Scientist: The target is an aminoacyl carrier protein from an unclassified Streptomyces: MPYRGSVDEIMRSVAEAVRHHSARADAPASLPDADAPLKEAGLDSLALVGLLSHLEEHFAVFFPDRMLTRETFHSVRTVAEAVRELRGEG

The starting nanobody, numbered sequentially along its chain, is: QVQLVESGGGLVQPGGSLRLSCAASGFTLSDYRVGWFRQDPGKEREFVAALKWSGSSAAYADSVKGRFTISRDNAKNTLYLQMNNPKPEDTAVYYCARLDPRVVDGIFQPKDYWGQGTQVTVSS

Colleague: All structures and binding changes here are computed predictions, not measurements.

Scientist: Does the mutant with W53P, S54G and L99R retain less affinity than the starting nanobody?

Colleague: Yes, it is predicted to retain far less. Binder W53 lies against target V49, L52 and S53 and hydrogen-bonds to E56, binder S54 bonds to target E57, and binder L99 touches target F62. The mutant has no reliable pose, so stripping those CDR2 contacts is only a plausible cause.

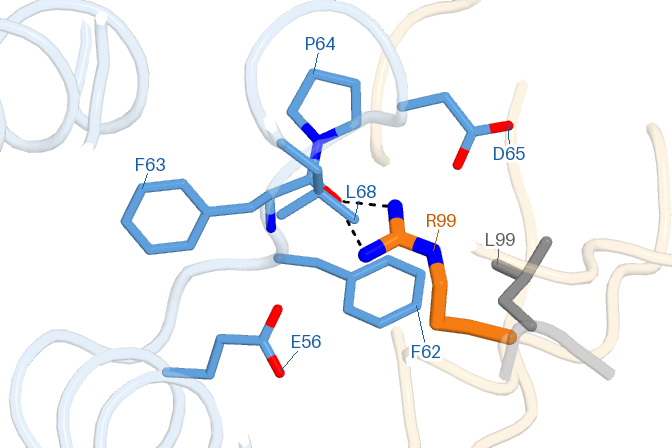
L99R near target E56, F62 and F63, with the old side chain gray, the new one orange and target residues blue. In every panel, a dashed line is a polar contact in that particular model; the text counts only contacts that most of the models share.

Scientist: Do G55S and L99R weaken or strengthen the association?

Colleague: They weaken it greatly in the model, leaving no dependable complex. Binder G55 has no steady contact, though glycine may permit a turn that serine resists. Arginine also puts a charge where leucine meets target F62. Either could matter.

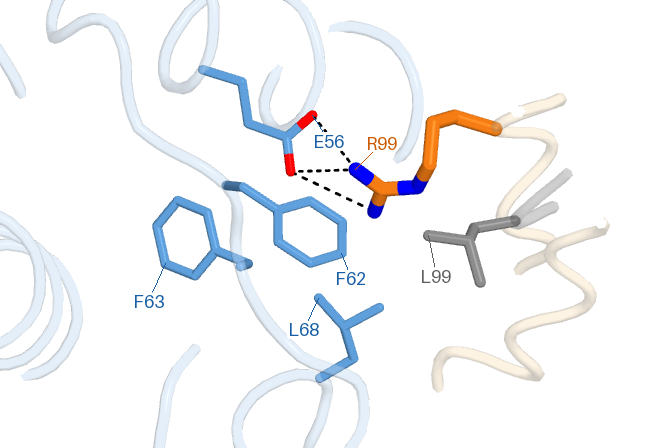
L99R with target E56, F62, F63 and L68.

Scientist: Say whether R33S with P110L hurts or helps binding.

Colleague: It hurts predicted binding badly. Binder R33 forms a salt bridge with target E56, touches F62 and bonds to the F63 backbone, a reach serine lacks. Binder P110 rests on target D65 and L68. Without a trustworthy new pose, the replacements can't be separated.

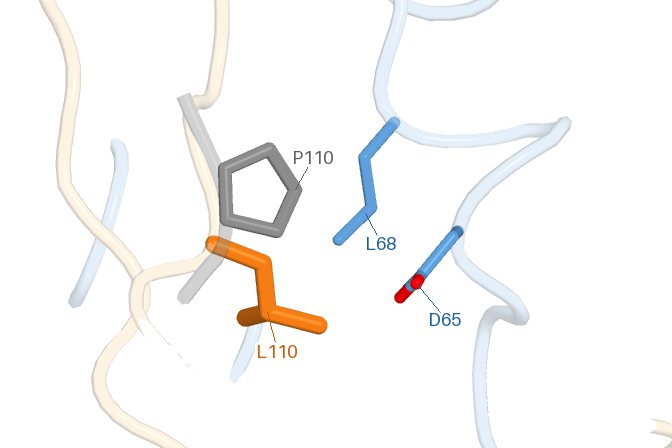
P110L beside target D65 and L68.

Scientist: What happens to binding with D105E and F108L?

Colleague: It is predicted to get much weaker. In CDR3, D105 only grazes target S45, while F108 nestles among target L48, L52, L68 and F73. The mutant can't be placed reliably, so its contacts offer no explanation.

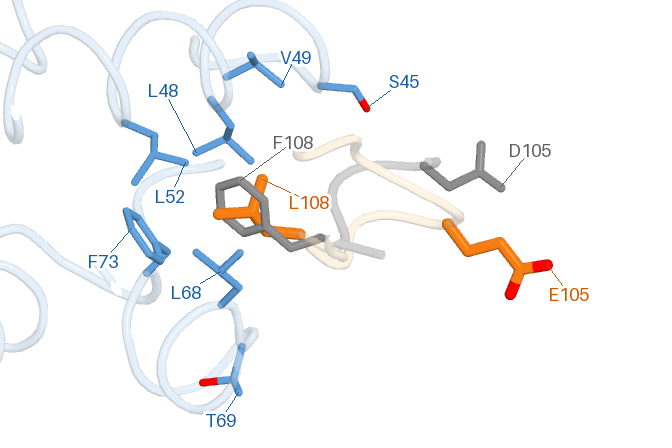
F108L and D105E with target S45, L48, L52, L68 and F73.

Scientist: Does the K52T, D105S and P110S mutant retain less affinity than the running best?

Colleague: No, its predicted affinity is about the same. Binder T52 hydrogen-bonds to target E57, replacing lysine's bond to that backbone, and binder S56 also bonds to E57. Binder S105 and S110 merely brush target R70 and D65, respectively, and binder V103 loses target V49. Gains may offset losses, and the starting design stays.

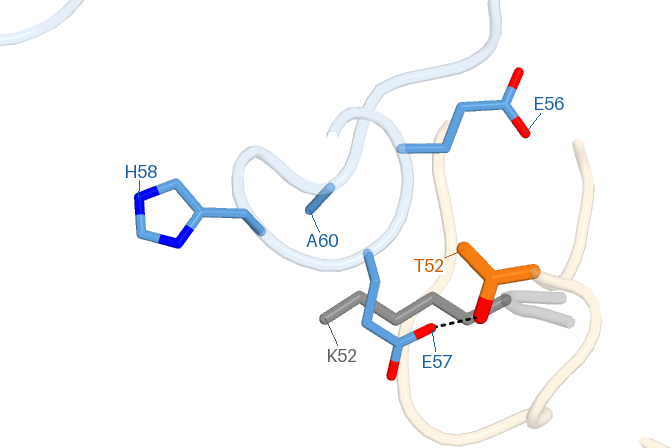
K52T near target E56, E57 and A60.

Scientist: Do W53Q, L99W and F108W weaken or strengthen the association?

Colleague: They weaken it sharply in the prediction, with no convincing pose. Glutamine removes the ring lying on target V49, L52 and S53, while the tryptophans add bulk beside target F62 and the patch around L68. Lost packing and crowding are both possible.

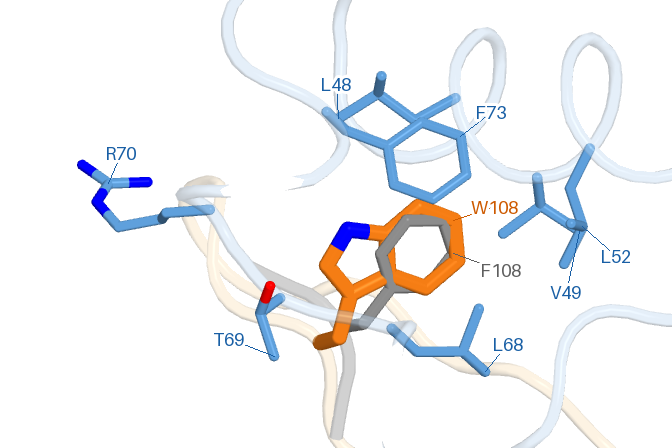
F108W among target L48, L52, L68 and F73.

Scientist: Say whether combining L99G, I107V and D112T hurts or helps.

Colleague: It hurts modelled binding severely, and the pose is uncertain. Threonine removes a negative charge near target D65, which ought to ease repulsion. But glycine deletes the side chain touching target F62, and valine shortens the one against target R70, perhaps outweighing any relief.

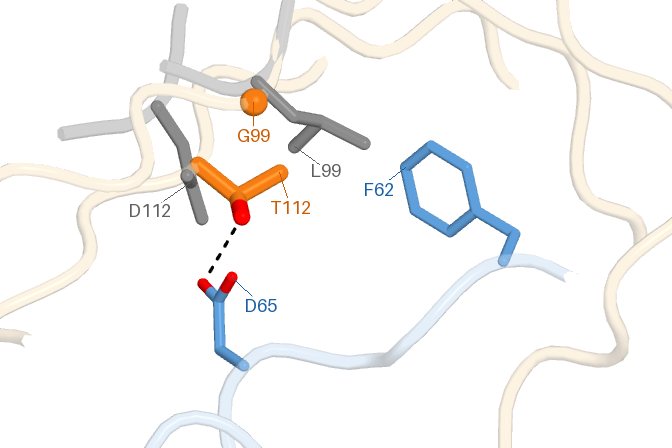
D112T and L99G with target F62 and D65.

Scientist: What happens if we go with L99S and F108L?

Colleague: Computed binding gets far weaker, and no clear pose emerges. Both replacements shrink hydrophobic side chains, one against target F62 and the other against target L48, L52, L68 and F73. Small, polar serine may cover F62 poorly, but this pair doesn't isolate it.

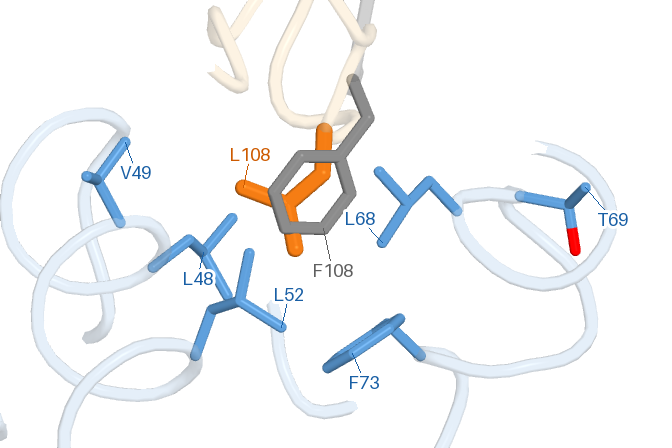
F108L with target L48, L52, L68 and F73.

Scientist: Does L99R alone retain less affinity than the running best?

Colleague: Yes, far less by prediction, with no reliable placement. In the starting background, replacing the leucine against target F62 with arginine is enough to do the damage. These surroundings may accommodate its length or charge poorly.

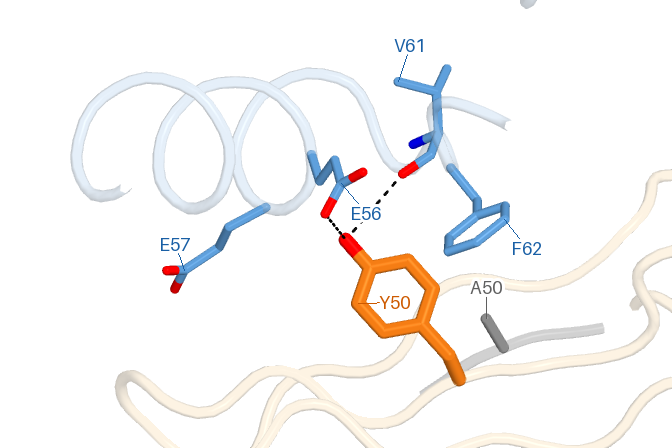
L99R is not the replacement drawn here; this view shows A50Y near target E56, E57, V61 and F62.

Scientist: Before that single replacement in the sequence of mutants comes A50Y with W53T. Does that pair weaken or strengthen the association?

Colleague: It weakens the predicted association greatly, without a dependable pose. Binder A50 sits against target F62, where tyrosine may be too large, and threonine can hardly span target V49, L52 and S53 as tryptophan does. Neither this pair nor the subsequent L99R alone is kept.

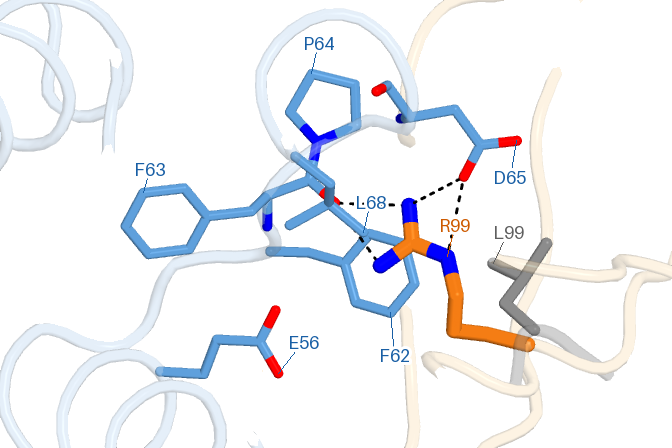
L99R near target E56, F62, F63 and D65.

Scientist: Say whether S30N, L99R and D112Y together hurt or help.

Colleague: They help predicted binding, and this becomes the running best. Binder R99 keeps contact with target F62, forms a salt bridge with E56 and takes over the F63 backbone bond from binder R33, which now bonds to the target V61 backbone. Binder Y112 lies against target D65 and hydrogen-bonds to it, replacing a like-charge pairing. Binder W53 loses target V49, and binder P101 loses target L52.

Since L99R fails alone, its companions matter. D112Y seems the likelier partner, because binder position 30 has no steady contact before or after.

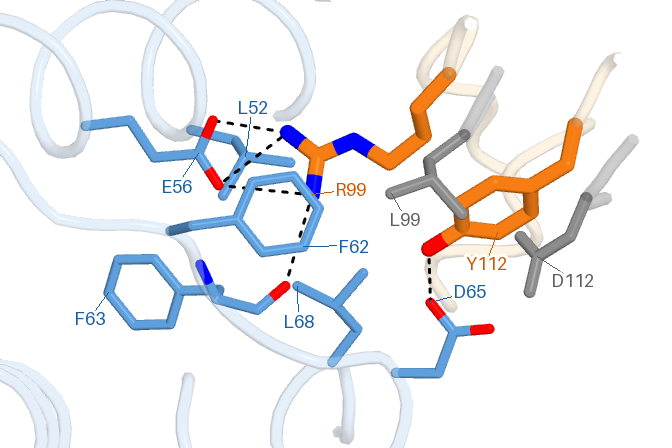
L99R and D112Y with target E56, F62, F63 and D65.

Scientist: What happens if we add P101E and G106Y?

Colleague: Modelled binding gets weaker. Binder Y106 reaches target K39, L48 and the L43 backbone, where glycine made little contact. Binder position 101 shifts from target V49 to L52, and binder V103 loses target V49 while gaining a bond to S45. Placing glutamate against a leucine may cost more than the new contacts return.

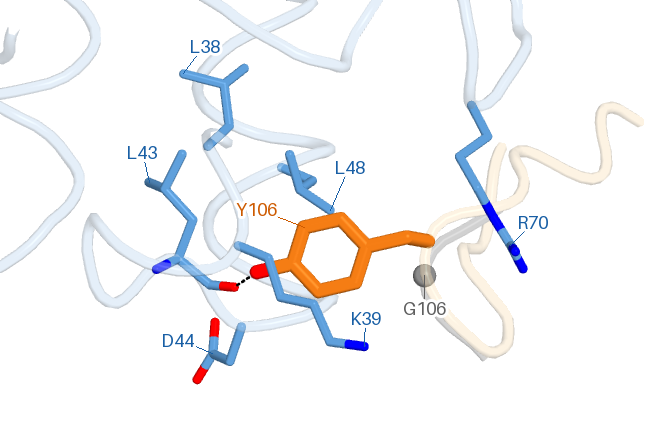
G106Y near target K39, L43 and L48.

Scientist: Does the R33G, A50L and Y112Q mutant retain less affinity than the running best?

Colleague: Yes, much less is predicted, and its pose is unresolved. Glycine removes binder R33's salt bridge to target E56 and bond to the V61 backbone. Leucine may crowd target F62, and glutamine gives up the ring against target D65. Any could contribute.

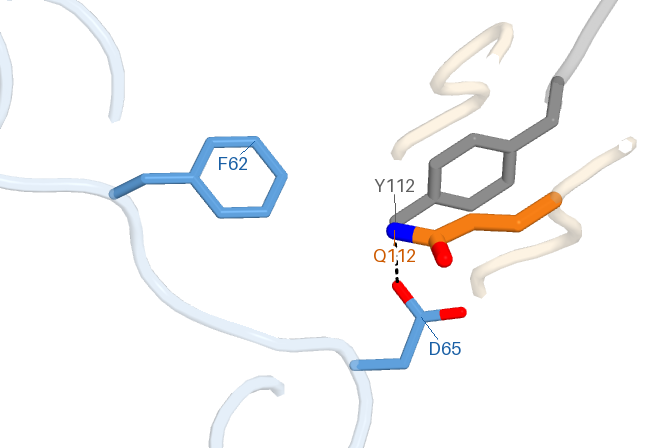
Y112Q with target F62 and D65.

Scientist: Do G106N, F108L and P110T weaken or strengthen the association?

Colleague: They weaken it greatly in the model, despite new hydrogen bonds from binder N106 to target S45 and binder T110 to target D65. Binder L108 keeps target L68 and F73 but loses L48 and L52. Binder V103 loses target L48 and V49, although binder P101 gains L52. The polar gains seem a poor exchange for that hydrophobic coverage.

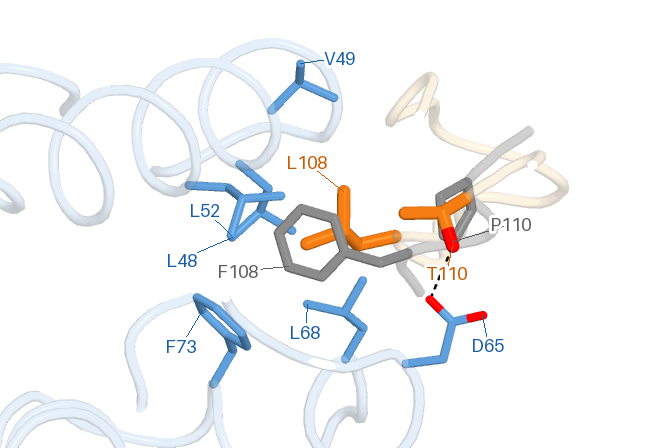
F108L and P110T with target L48, L52, D65, L68 and F73.

Scientist: Say whether A50T with I107T hurts or helps.

Colleague: Neither, by prediction, so they aren't kept. Binder T50 still touches target F62, and binder T107 hydrogen-bonds to target R70 where isoleucine leaned on it. Binder R33 loses its bond to the target V61 backbone. Modest polar side chains appear tolerable here, at least together.

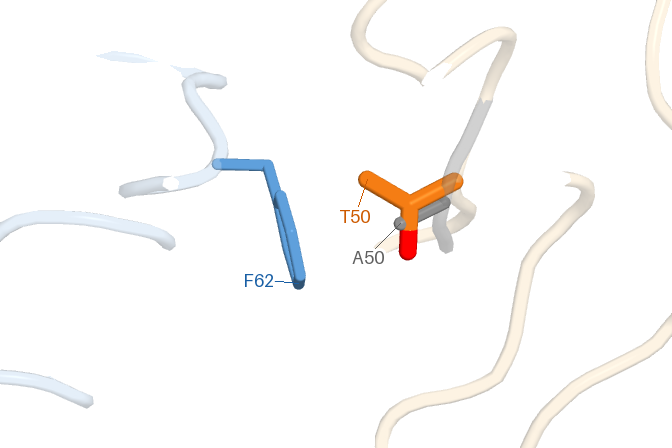
A50T beside target F62.

Scientist: What happens with K52A and G55S?

Colleague: Predicted binding improves, and both enter the running best. Binder A52 still touches target E57 but gives up lysine's bond to its backbone, which binder S57 now supplies. Binder R33 gains packing against target E56, while binder S55 has no steady contact. CDR2 may settle more comfortably, though neither replacement can take sole credit.

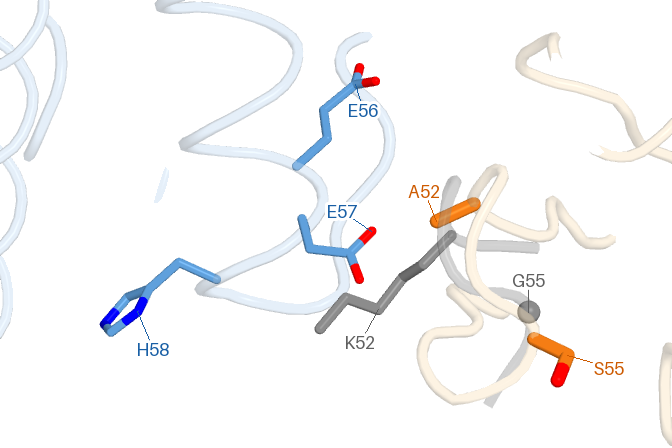
K52A and G55S near target E56, E57 and H58.

Scientist: Does F108L alone retain less affinity than the running best?

Colleague: No, it retains about the same computed affinity, and phenylalanine stays. Leucine reaches the same target L48, L52, L68 and F73, plus V49, while binder S57 loses its bond to target E57. The ring seems dispensable here, so the earlier losses involving F108L may reflect its companions or background.

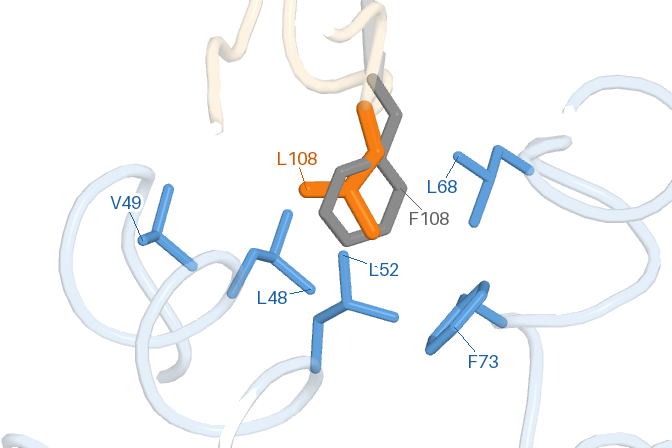
F108L among target L48, V49, L52, L68 and F73.

Scientist: Does P101V weaken or strengthen the association?

Colleague: It strengthens the predicted association and is kept. Proline touches target V49, whereas valine rests on target L52. Glutamate also reached L52 in a mutant that fared worse, so the benefit probably lies in meeting that leucine with a nonpolar side chain.

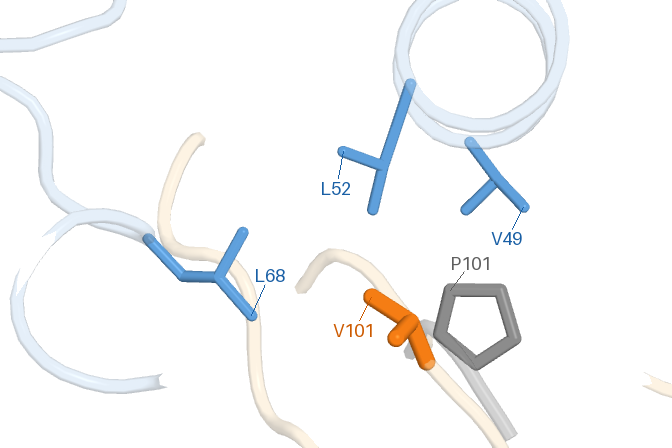
P101V with target V49, L52 and L68.

Scientist: Which design is best overall?

Colleague: The one carrying S30N, K52A, G55S, L99R, P101V and D112Y, predicted to bind far better than the start: QVQLVESGGGLVQPGGSLRLSCAASGFTLNDYRVGWFRQDPGKEREFVAALAWSSSSAAYADSVKGRFTISRDNAKNTLYLQMNNPKPEDTAVYYCARRDVRVVDGIFQPKYYWGQGTQVTVSS

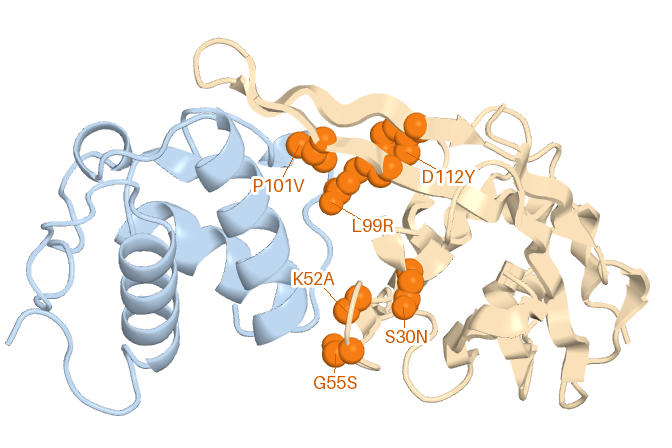
The whole final complex, with the target pale blue, the binder pale orange and side chains that differ from the start as orange spheres.

Scientist: What does this target want from a binder?

Colleague: The predictions favor surrounding target F62 with binder F37, F47 and small residues at 50 and 59, while binder R33 and R99 pair with target E56 and bond to nearby backbone. R99 succeeds only in designs that also carry N30 and Y112, the tyrosine replacing an acid beside target D65.

They also favor nonpolar side chains at binder 101, 103 and 108 over the target's L48, V49, L52, L68 and F73 patch, with phenylalanine or leucine serving at 108. In CDR2, they favor A52 together with S55, with W53 retained against target S53.

They argue against shrinking binder R33, W53 or position 99, adding bulk at 50, or putting a charge at 101, although those warnings all come from combined replacements. Extra hydrogen bonds appear not to be worth losing hydrophobic coverage.